# Changing a minibinder against a bacterial DUF433 domain-containing protein

Target, a bacterial DUF433 domain-containing protein: MSTTPETMTTYEHVQLDSKGVPVIVGTTMKVVELVMAQMAYGWSPEELHFQHPYLTLGQIHSALAYYWDHKEELDADIERRRQYAEDERRNAGLSPLAGKLHKQKFPS

Starting binder: GPPPSPEMMESLMYMMAPDGFPNWALIVQDVAAILEVLDDIPEEELEEMIAEEYTDPDDLREFIRIAEGYAPNTPPRRRLLRILRRILRRL

Computed backbone of the complex, before any changes:
Amino acid sequence: MSTTPETMTTYEHVQLDSKGVPVIVGTTMKVVELVMAQMAYGWSPEELHFQHPYLTLGQIHSALAYYWDHKEELDADIERRRQYAEDERRNAGLSPLAGKLHKQKFPS
Amino acid sequence: GPPPSPEMMESLMYMMAPDGFPNWALIVQDVAAILEVLDDIPEEELEEMIAEEYTDPDDLREFIRIAEGYAPNTPPRRRLLRILRRILRRL
């Protein structure tokens, strides 16, 4: 019997990480991240592949299938992430590096 | 679907940030700012500017993850990833 910190699912390319978050095996890409991009932009699986060339179409389709089979749970996770991101964006200060680069682009 | 606006792309990057990783909002700003000017700055100068700000390997790994997840697959993004991985190897 083999054990890992991640939990395997019945989807060949999808596992749960140590926090129970569905991720594409062999990557750091969360299933919800792929879904959020698709929902926001209407990208097809082929467009998702172009945007994420390190992913295979098999991985992309497996992640999308997992999402639809767990839709209620993952939609709730997506909404929680949206709220967290909005709060963090509102609270973020200007990055020092971004500030230096902005001055080089707009020197006056 | 319609192509994403710059504002929509930045908002999406914020939503793609890792759970609980400190300073991810600052990293998103850096990805966006660098990609906007990457072709206008000598690579060695840009690499030094990034290396001065990113001394923790975990921050660089997250930078790479966000850059791979954010931008269209373009030569500027590929060049940025090459620079980041070079810095990471030095740490």
């Amino acid at each position: 019997m083999s054990t890992t910190p991640e939990t395997m699912t019945t989807y060949e390319h999808v596992q749960l990480d140590s926090k129970g978050v569905p991720v594409i095996v062999g990557t750091t890409m969360k299933v919800v991240e792929l879904v959020m991009a698709q929902m926001a932009y209407g990208w097809s699986p082929e467009e998702l592949h172009f945007q994420h060339p390190y992913l295979t179409l098999g991985q992309i389709h497996s992640a999308l299938a997992y999402y639809w089979d767990h839709k209620e749970e993952l939609d709730a996770d997506i909404e929680r992430r949206r709220q967290y991101a909005e709060d963090e964006r509102r609270n973020a200060g200007l990055s020092p590096l971004a500030g230096k680069l902005h001055k080089q682009k707009f020197p006056s | 679907g319609p192509p994403p606006s710059p504002e929509m792309m930045e908002s999406l990057m914020y939503m793609m940030a890792p759970d609980g990783f400190p300073n991810w909002a600052l990293i998103v700003q850096d990805v966006a700012a660098i990609l906007e000017v990457l072709d206008d700055i000598p690579e060695e100068e840009l690499e030094e500017m990034i290396a001065e700000e990113y001394t923790d390997p975990d921050d660089l790994r997250e930078f790479i993850r966000i850059a791979e997840g954010y931008a269209p697959n373009t030569p500027p993004r590929r060049r940025l990833l090459r620079i980041l991985r070079r810095i990471l190897r030095r740490l």

All structures and effects on binding described here were computed, not measured.

## Trial 1: Pro4Ile/Glu53Lys

The binder's loop residue Pro4 had no steady target contact, while Glu53, in helix 3, lay against target Leu97 and formed a salt bridge with Lys100. The changes were predicted to be tolerated, without a gain, and the starting design remained the running best. Ile4 met target Tyr41 and Trp43; Lys53 kept the Leu97 contact and hydrogen-bonded to Ser95. Either the salt bridge was dispensable or the new contacts offset its loss.

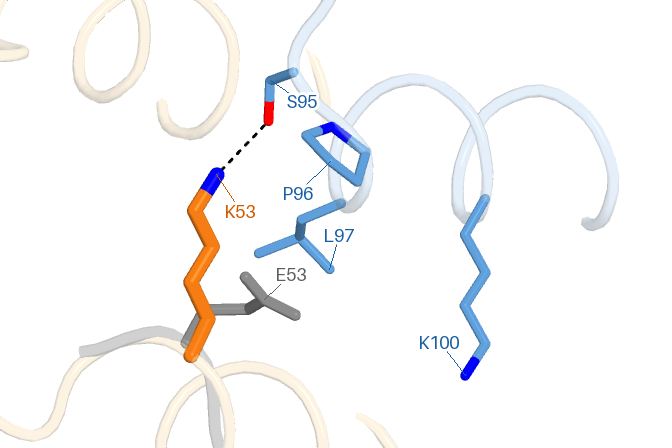
Glu53Lys near target Ser95, Leu97 and Lys100, with the old side chain gray, the new one orange and target residues blue. Only one of the repeated predictions is pictured each time, with dashes for its possible hydrogen bonds; only those that persist from model to model count as bonds in the text.

## Trial 2: Asp19Ser

Asp19, in a binder loop, formed a salt bridge with target Arg81. Serine was predicted to improve binding, and this design became the running best. Ser19 made no steady contact, but the binder's Met16, Pro18 and Pro72 gained contacts with target Met36, Tyr84 and Trp43, respectively. Giving up the salt bridge may have let the binder settle into better packing.

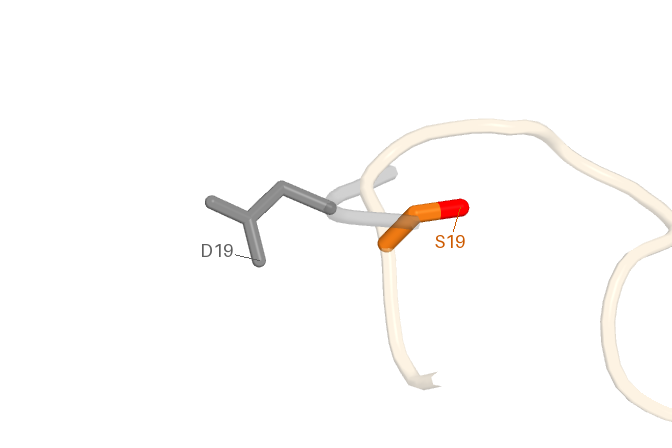
Asp19Ser, with the old binder laid onto the new pose and no target residue near enough to draw.

## Trial 3: Asp30Tyr/Ile50Gln/Glu53Asn/Tyr54Gln

Asp30, in binder helix 2, hydrogen-bonded to target Ser95 and the Ala98 backbone. It also touched target Leu97, as did the binder's Glu53, Tyr54 and, marginally, Ile50. Predicted affinity was far lower, and the variant was dropped. No reliable complex emerged, perhaps because so much of the surface around target Leu97 changed at once.

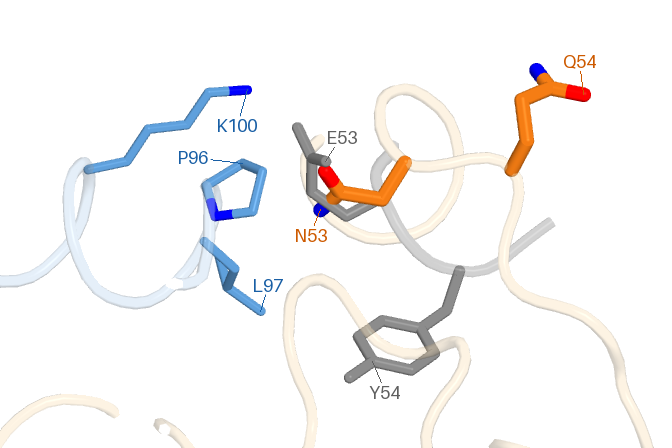
Glu53Asn/Tyr54Gln on the earlier design's pose, near target Pro96, Leu97 and Lys100.

## Trial 4: Gln29Ala/Asp30Glu/Glu45Asn/Glu53Lys

Next to Asp30, the binder's Gln29 hydrogen-bonded to the backbone of target Gly93 and Ser95 and rested on Leu94. Binder Glu45 hydrogen-bonded to target Gln104, and Glu53 paired with Lys100. This set was predicted to be severely damaging and was discarded. Its placement was uncertain. Since Lys53 had been tolerated in trial 1, suspicion fell on the other changes; alanine, for instance, cannot make glutamine's side-chain hydrogen bonds.

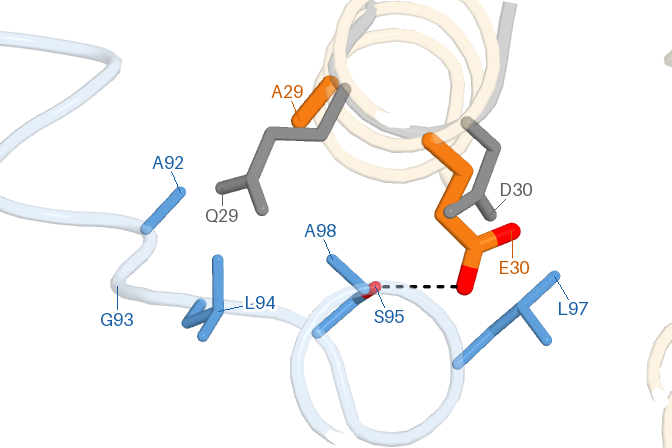
Gln29Ala/Asp30Glu beside target residues Ala92 to Ser95, Leu97 and Ala98.

## Trial 5: Asp30Trp/Met49Leu

The binder's Asp30 bonded to target Ser95 and Ala98, while Met49, in helix 3, lay across Leu97, Lys100, Leu101 and Gln104. The pair was predicted to impair binding greatly and was not kept. The binder could not be placed with confidence. Tryptophan lacks aspartate's hydrogen-bond acceptors and leucine has less reach than methionine, so either could have been responsible.

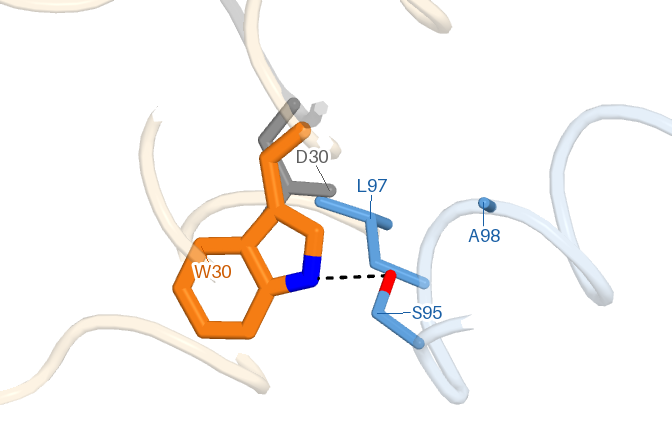
Asp30Trp with target Ser95, Leu97 and Ala98.

## Trial 6: Tyr14Lys/Gln29Met

Tyr14, in binder helix 1, leaned on target Arg89, and Gln29 held the backbone of the target's Gly93–Ser95 loop. Predicted affinity fell steeply, leaving the running best unchanged. With no dependable structure, two explanations stayed open: lysine brought a positive charge toward target Arg89, and methionine removed the amide that bonded to the loop.

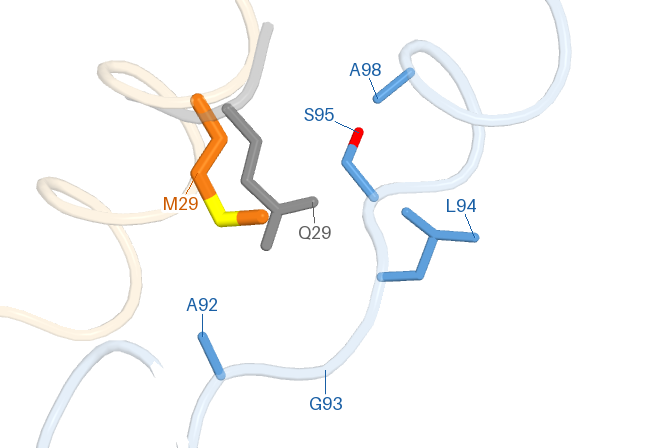
Gln29Met on the earlier design's pose, near target Ala92 to Ser95 and Ala98.

## Trial 7: Met8Tyr/Gln29Ser/Asp30Tyr/Ile50Leu

The binder's Met8 touched target Ala40, Ile50 grazed Leu97, and Gln29 and Asp30 supplied hydrogen bonds around Ser95. The combination was predicted to be highly damaging and was set aside. It gave no trustworthy arrangement. A short serine and a bulky tyrosine were probably poor substitutes for the polar pair, though neither was tested alone.

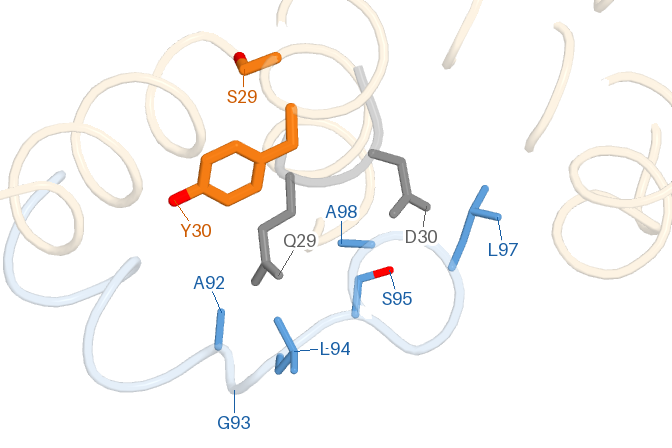
Gln29Ser/Asp30Tyr on the earlier design's pose, beside target Ala92 to Ser95, Leu97 and Ala98.

## Trial 8: Glu45His/Asn73Leu

Binder Glu45 hydrogen-bonded to target Gln104, and the loop residue Asn73 touched target Gln51 and bonded to it through the backbone. Predicted affinity was about the same, so the running best stood. His45 only brushed Gln104, suggesting that this hydrogen bond mattered little. Leu73 preserved both interactions with Gln51, as a backbone bond needs no particular side chain.

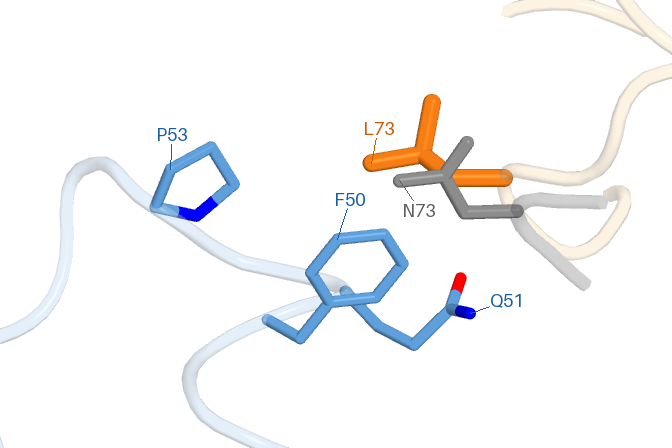
Asn73Leu near target Phe50, Gln51 and Pro53.

## Trial 9: Pro4Leu/Met8Gln/Leu12Ala/Glu53Asp

The binder's Pro4 now touched target Tyr41, Met8 met Ala40, Leu12 covered Met36, Ala37 and Tyr41, and Glu53 engaged Leu97 and Lys100. Together the changes were predicted to be advantageous, and all entered the running best.

Leu4 and Ala12 still touched target Tyr41, Gln8 had no steady partner, and Asp53 kept the Lys100 salt bridge. Binder Met16 gained target Ala37 and Tyr41 while losing Glu33, and Pro18 gained Ala85. Trimming position 12 may have let helix 1 sit differently, but no single change could be credited.

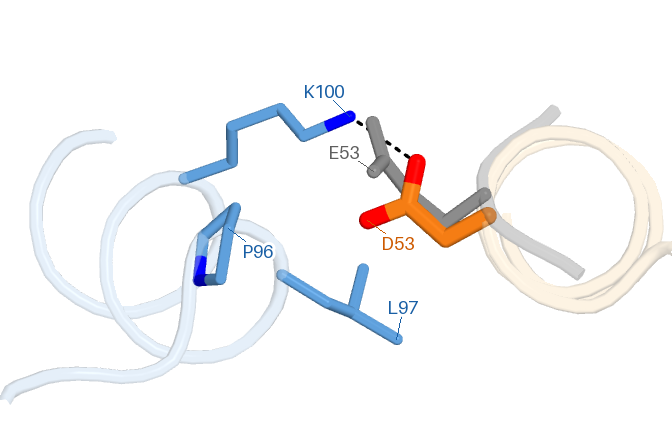
Glu53Asp with target Pro96, Leu97 and Lys100.

## Trial 10: Leu4Pro/Met15Phe

Binder Leu4 rested on target Tyr41, and Met15, in helix 1, touched only Met36. Predicted affinity was higher, making this the running best. The restored Pro4 kept the Tyr41 contact, while Phe15 reached target Met36, Met39, Ala40, Ile78 and Arg82. Binder Trp24 also gained a hydrogen bond to target Glu88. An aromatic ring filling a largely nonpolar pocket was a plausible explanation, although its effect was not separated from the proline's.

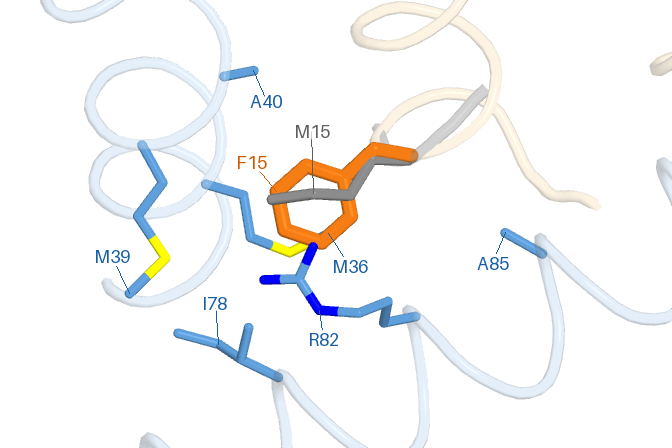
Met15Phe among target Met36, Met39, Ala40, Ile78, Arg82 and Ala85.

## Trial 11: Tyr14Phe/Asp30Ser/Gly69Leu/Pro72Phe

Binder Tyr14 contacted target Arg89, Asp30 bonded to Ser95 and Ala98, Gly69 skimmed Gln51, and Pro72 sat against Tyr41 and Trp43. These changes were predicted to impair binding severely and were not adopted. Both phenylalanines kept their predecessors' partners, and Leu69 had none. Ser30 still bonded to target Ser95 but no longer to Ala98. Binder Trp24 and Ala71 also lost hydrogen bonds to target Glu88 and Gln51, so the cost may have been spread across the interface.

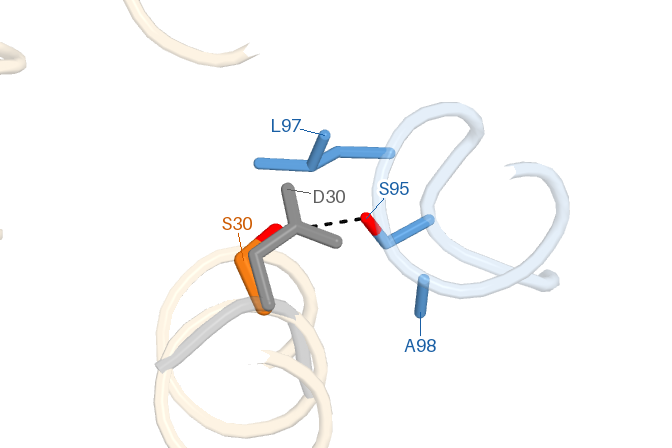
Asp30Ser beside target Ser95, Leu97 and Ala98.

## Trial 12: Met9Gln/Ile34Leu/Glu52Asp/Tyr54Phe

The binder's Ile34 and Tyr54 lay against target Leu101 and Leu97, respectively, while Met9 and Glu52 scarcely reached Tyr41 and Lys100. Predicted affinity was much lower, and the variant was abandoned. Each replacement kept the same partner, so the local contacts did not explain the drop. Farther away, binder Phe15 lost target Met39, and Trp24 lost Ala85 and its bond to Glu88.

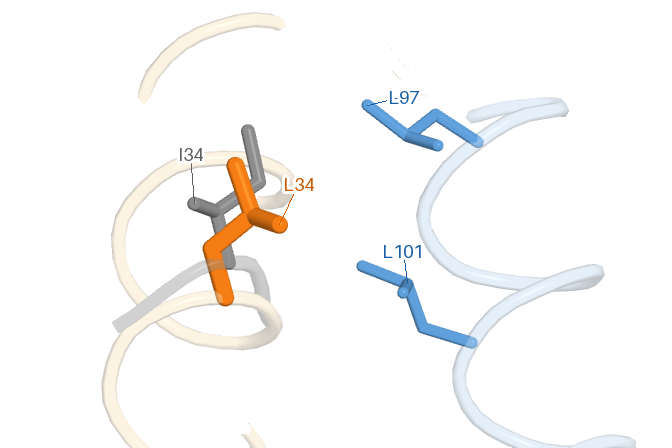
Ile34Leu with target Leu97 and Leu101.

## Trial 13: Met9Asp/Phe15Val/Met49Leu/Ala71Gln

Binder Phe15 filled its pocket, Met49 spanned target Leu97, Lys100 and Leu101, Met9 grazed Tyr41, and Ala71 made a backbone hydrogen bond to Gln51. The predicted damage was large, and the running best was retained. No convincing complex was obtained. Valine was probably too small for the pocket, but Met49Leu had also appeared in trial 5 and could have contributed.

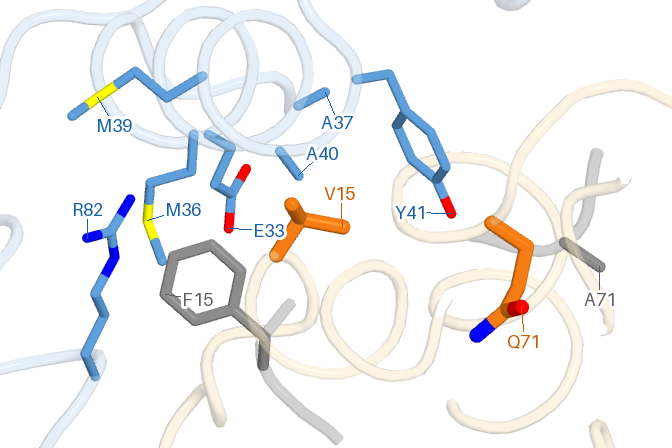
Phe15Val/Ala71Gln, shown with target residues including Met36, Met39, Ala40, Tyr41 and Arg82.

## Trial 14: Gln29Met/Asp30Glu/Ala33Ile/Glu52Ser

Beside the hydrogen-bonding Gln29 and Asp30, binder Ala33 fitted against target Ala98 and Leu101, while Glu52 barely reached Lys100. The set was predicted to impair binding sharply and was rejected. How it would sit remained unresolved. Glutamate kept the charge at position 30 but lengthened the side chain, methionine removed an amide, and isoleucine may have crowded the target helix.

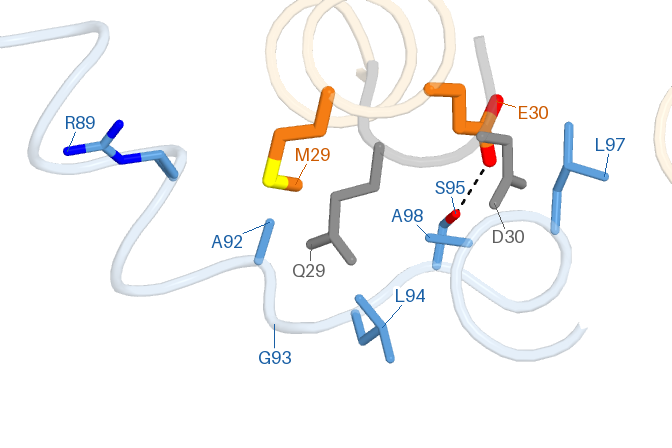
Gln29Met/Asp30Glu near target Arg89, Ala92 to Ser95, Leu97 and Ala98.

## Trial 15: Met16Arg/Pro18Phe

Binder Met16 covered target Met36, Ala37 and Tyr41, and Pro18 lay on Tyr84 and Ala85. Predicted affinity dropped a long way, so neither change was kept. Arg16 traded its nonpolar contacts for a hydrogen bond to the target's Tyr54, and Phe18 retained only Tyr84. Binder Phe15 lost target Met39 and Ile78, suggesting that charge or bulk nearby had disturbed its seating.

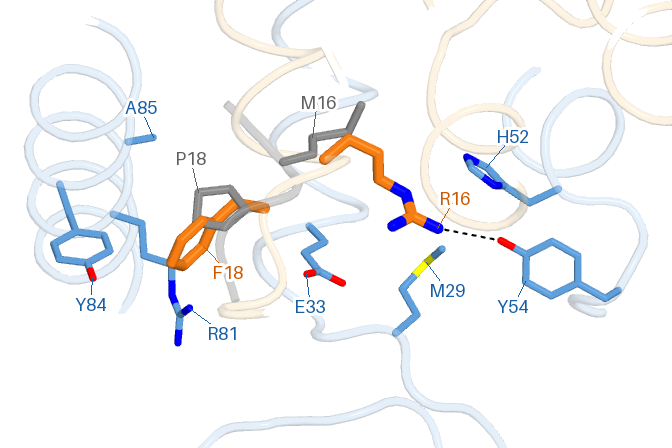
Met16Arg/Pro18Phe with target residues including Glu33, Tyr54, Tyr84 and Ala85.

## Trial 16: Leu26Ser

Leu26, in binder helix 2, rested against target Ala92 and Ser95. Serine was predicted to impair binding and was not carried forward. It hardly touched Ser95, and the binder's Trp24 and Ala71 lost their hydrogen bonds to target Glu88 and Gln51. This lone change suggested that leucine's nonpolar bulk helped seat the binder against the loop.

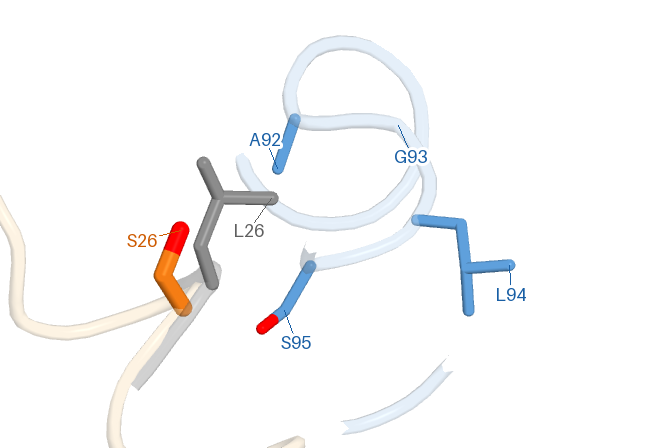
Leu26Ser beside target Ala92, Gly93, Leu94 and Ser95.

## Trial 17: Gln29Asn/Met49Phe

Binder Gln29 held the target's Gly93–Ser95 loop, and Met49 lay over Leu97, Lys100 and Leu101. The pair was predicted to be very damaging and was discarded. The binder shifted: Asn29 bonded to target Arg89 instead, Phe49 touched only Gln104, and Pro4 and Ala12 left Tyr41. The shorter amide may not have reached the loop, or the rigid ring may not have fitted where methionine had.

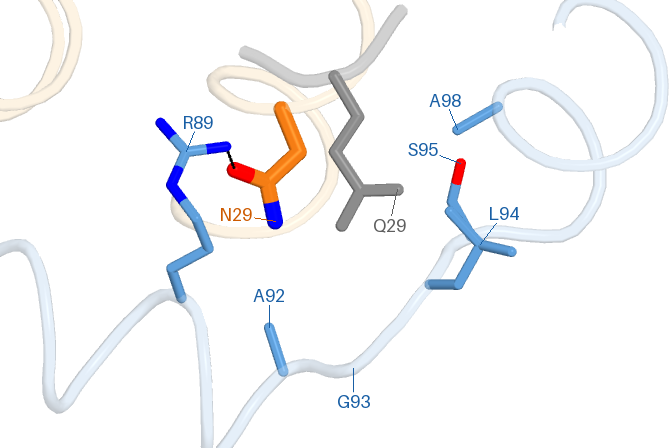
Gln29Asn near target Arg89, Ala92 to Ser95 and Ala98.

## The final design and what the predictions favored

The best design overall came from trial 10 and carried Met8Gln/Leu12Ala/Met15Phe/Asp19Ser/Glu53Asp. Its predicted affinity was far higher than the starting design's, and its interface was modelled with confidence.

Final binder: GPPPSPEQMESAMYFMAPSGFPNWALIVQDVAAILEVLDDIPEEELEEMIAEDYTDPDDLREFIRIAEGYAPNTPPRRRLLRILRRILRRL

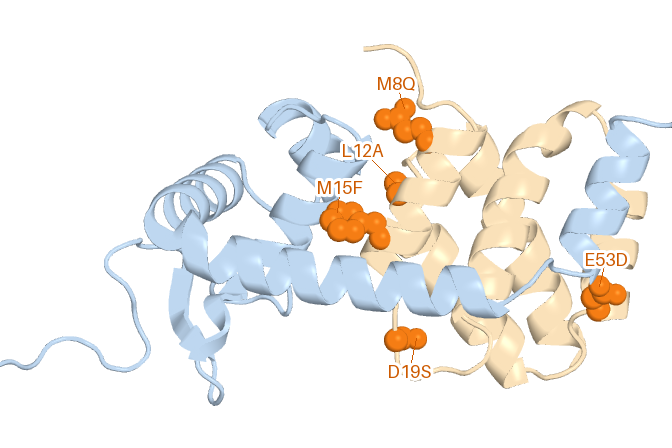
The final complex, with the target pale blue, the binder pale orange and side chains that differ from the start as orange spheres.

Around target Met36, Met39, Ala40, Tyr41 and Ile78, the predictions favored nonpolar packing: an aromatic ring at binder position 15, methionine at 16 and a small residue at 12. The binder's Tyr14, Pro18 and Trp24 covered the target helix from Tyr84 to Arg89.

Along target Ala92 to Leu101, they favored leucine at binder position 26, the hydrogen bonds of Gln29 and Asp30, a small Ala33, and Ile34 and flexible Met49 against the target's leucines. Every variant altering position 29, 30 or 49 was predicted to bind far worse, although each carried other changes too.

Polar contacts at the edges seemed to matter less: binder positions 45, 53 and 73 accepted substitutions, and serine was preferred to the salt-bridging aspartate at 19. The predictions argued for avoiding small side chains at 15 and 26, added charge or bulk at 16 and 18, and even conservative changes to the pair that held the target backbone around Ser95.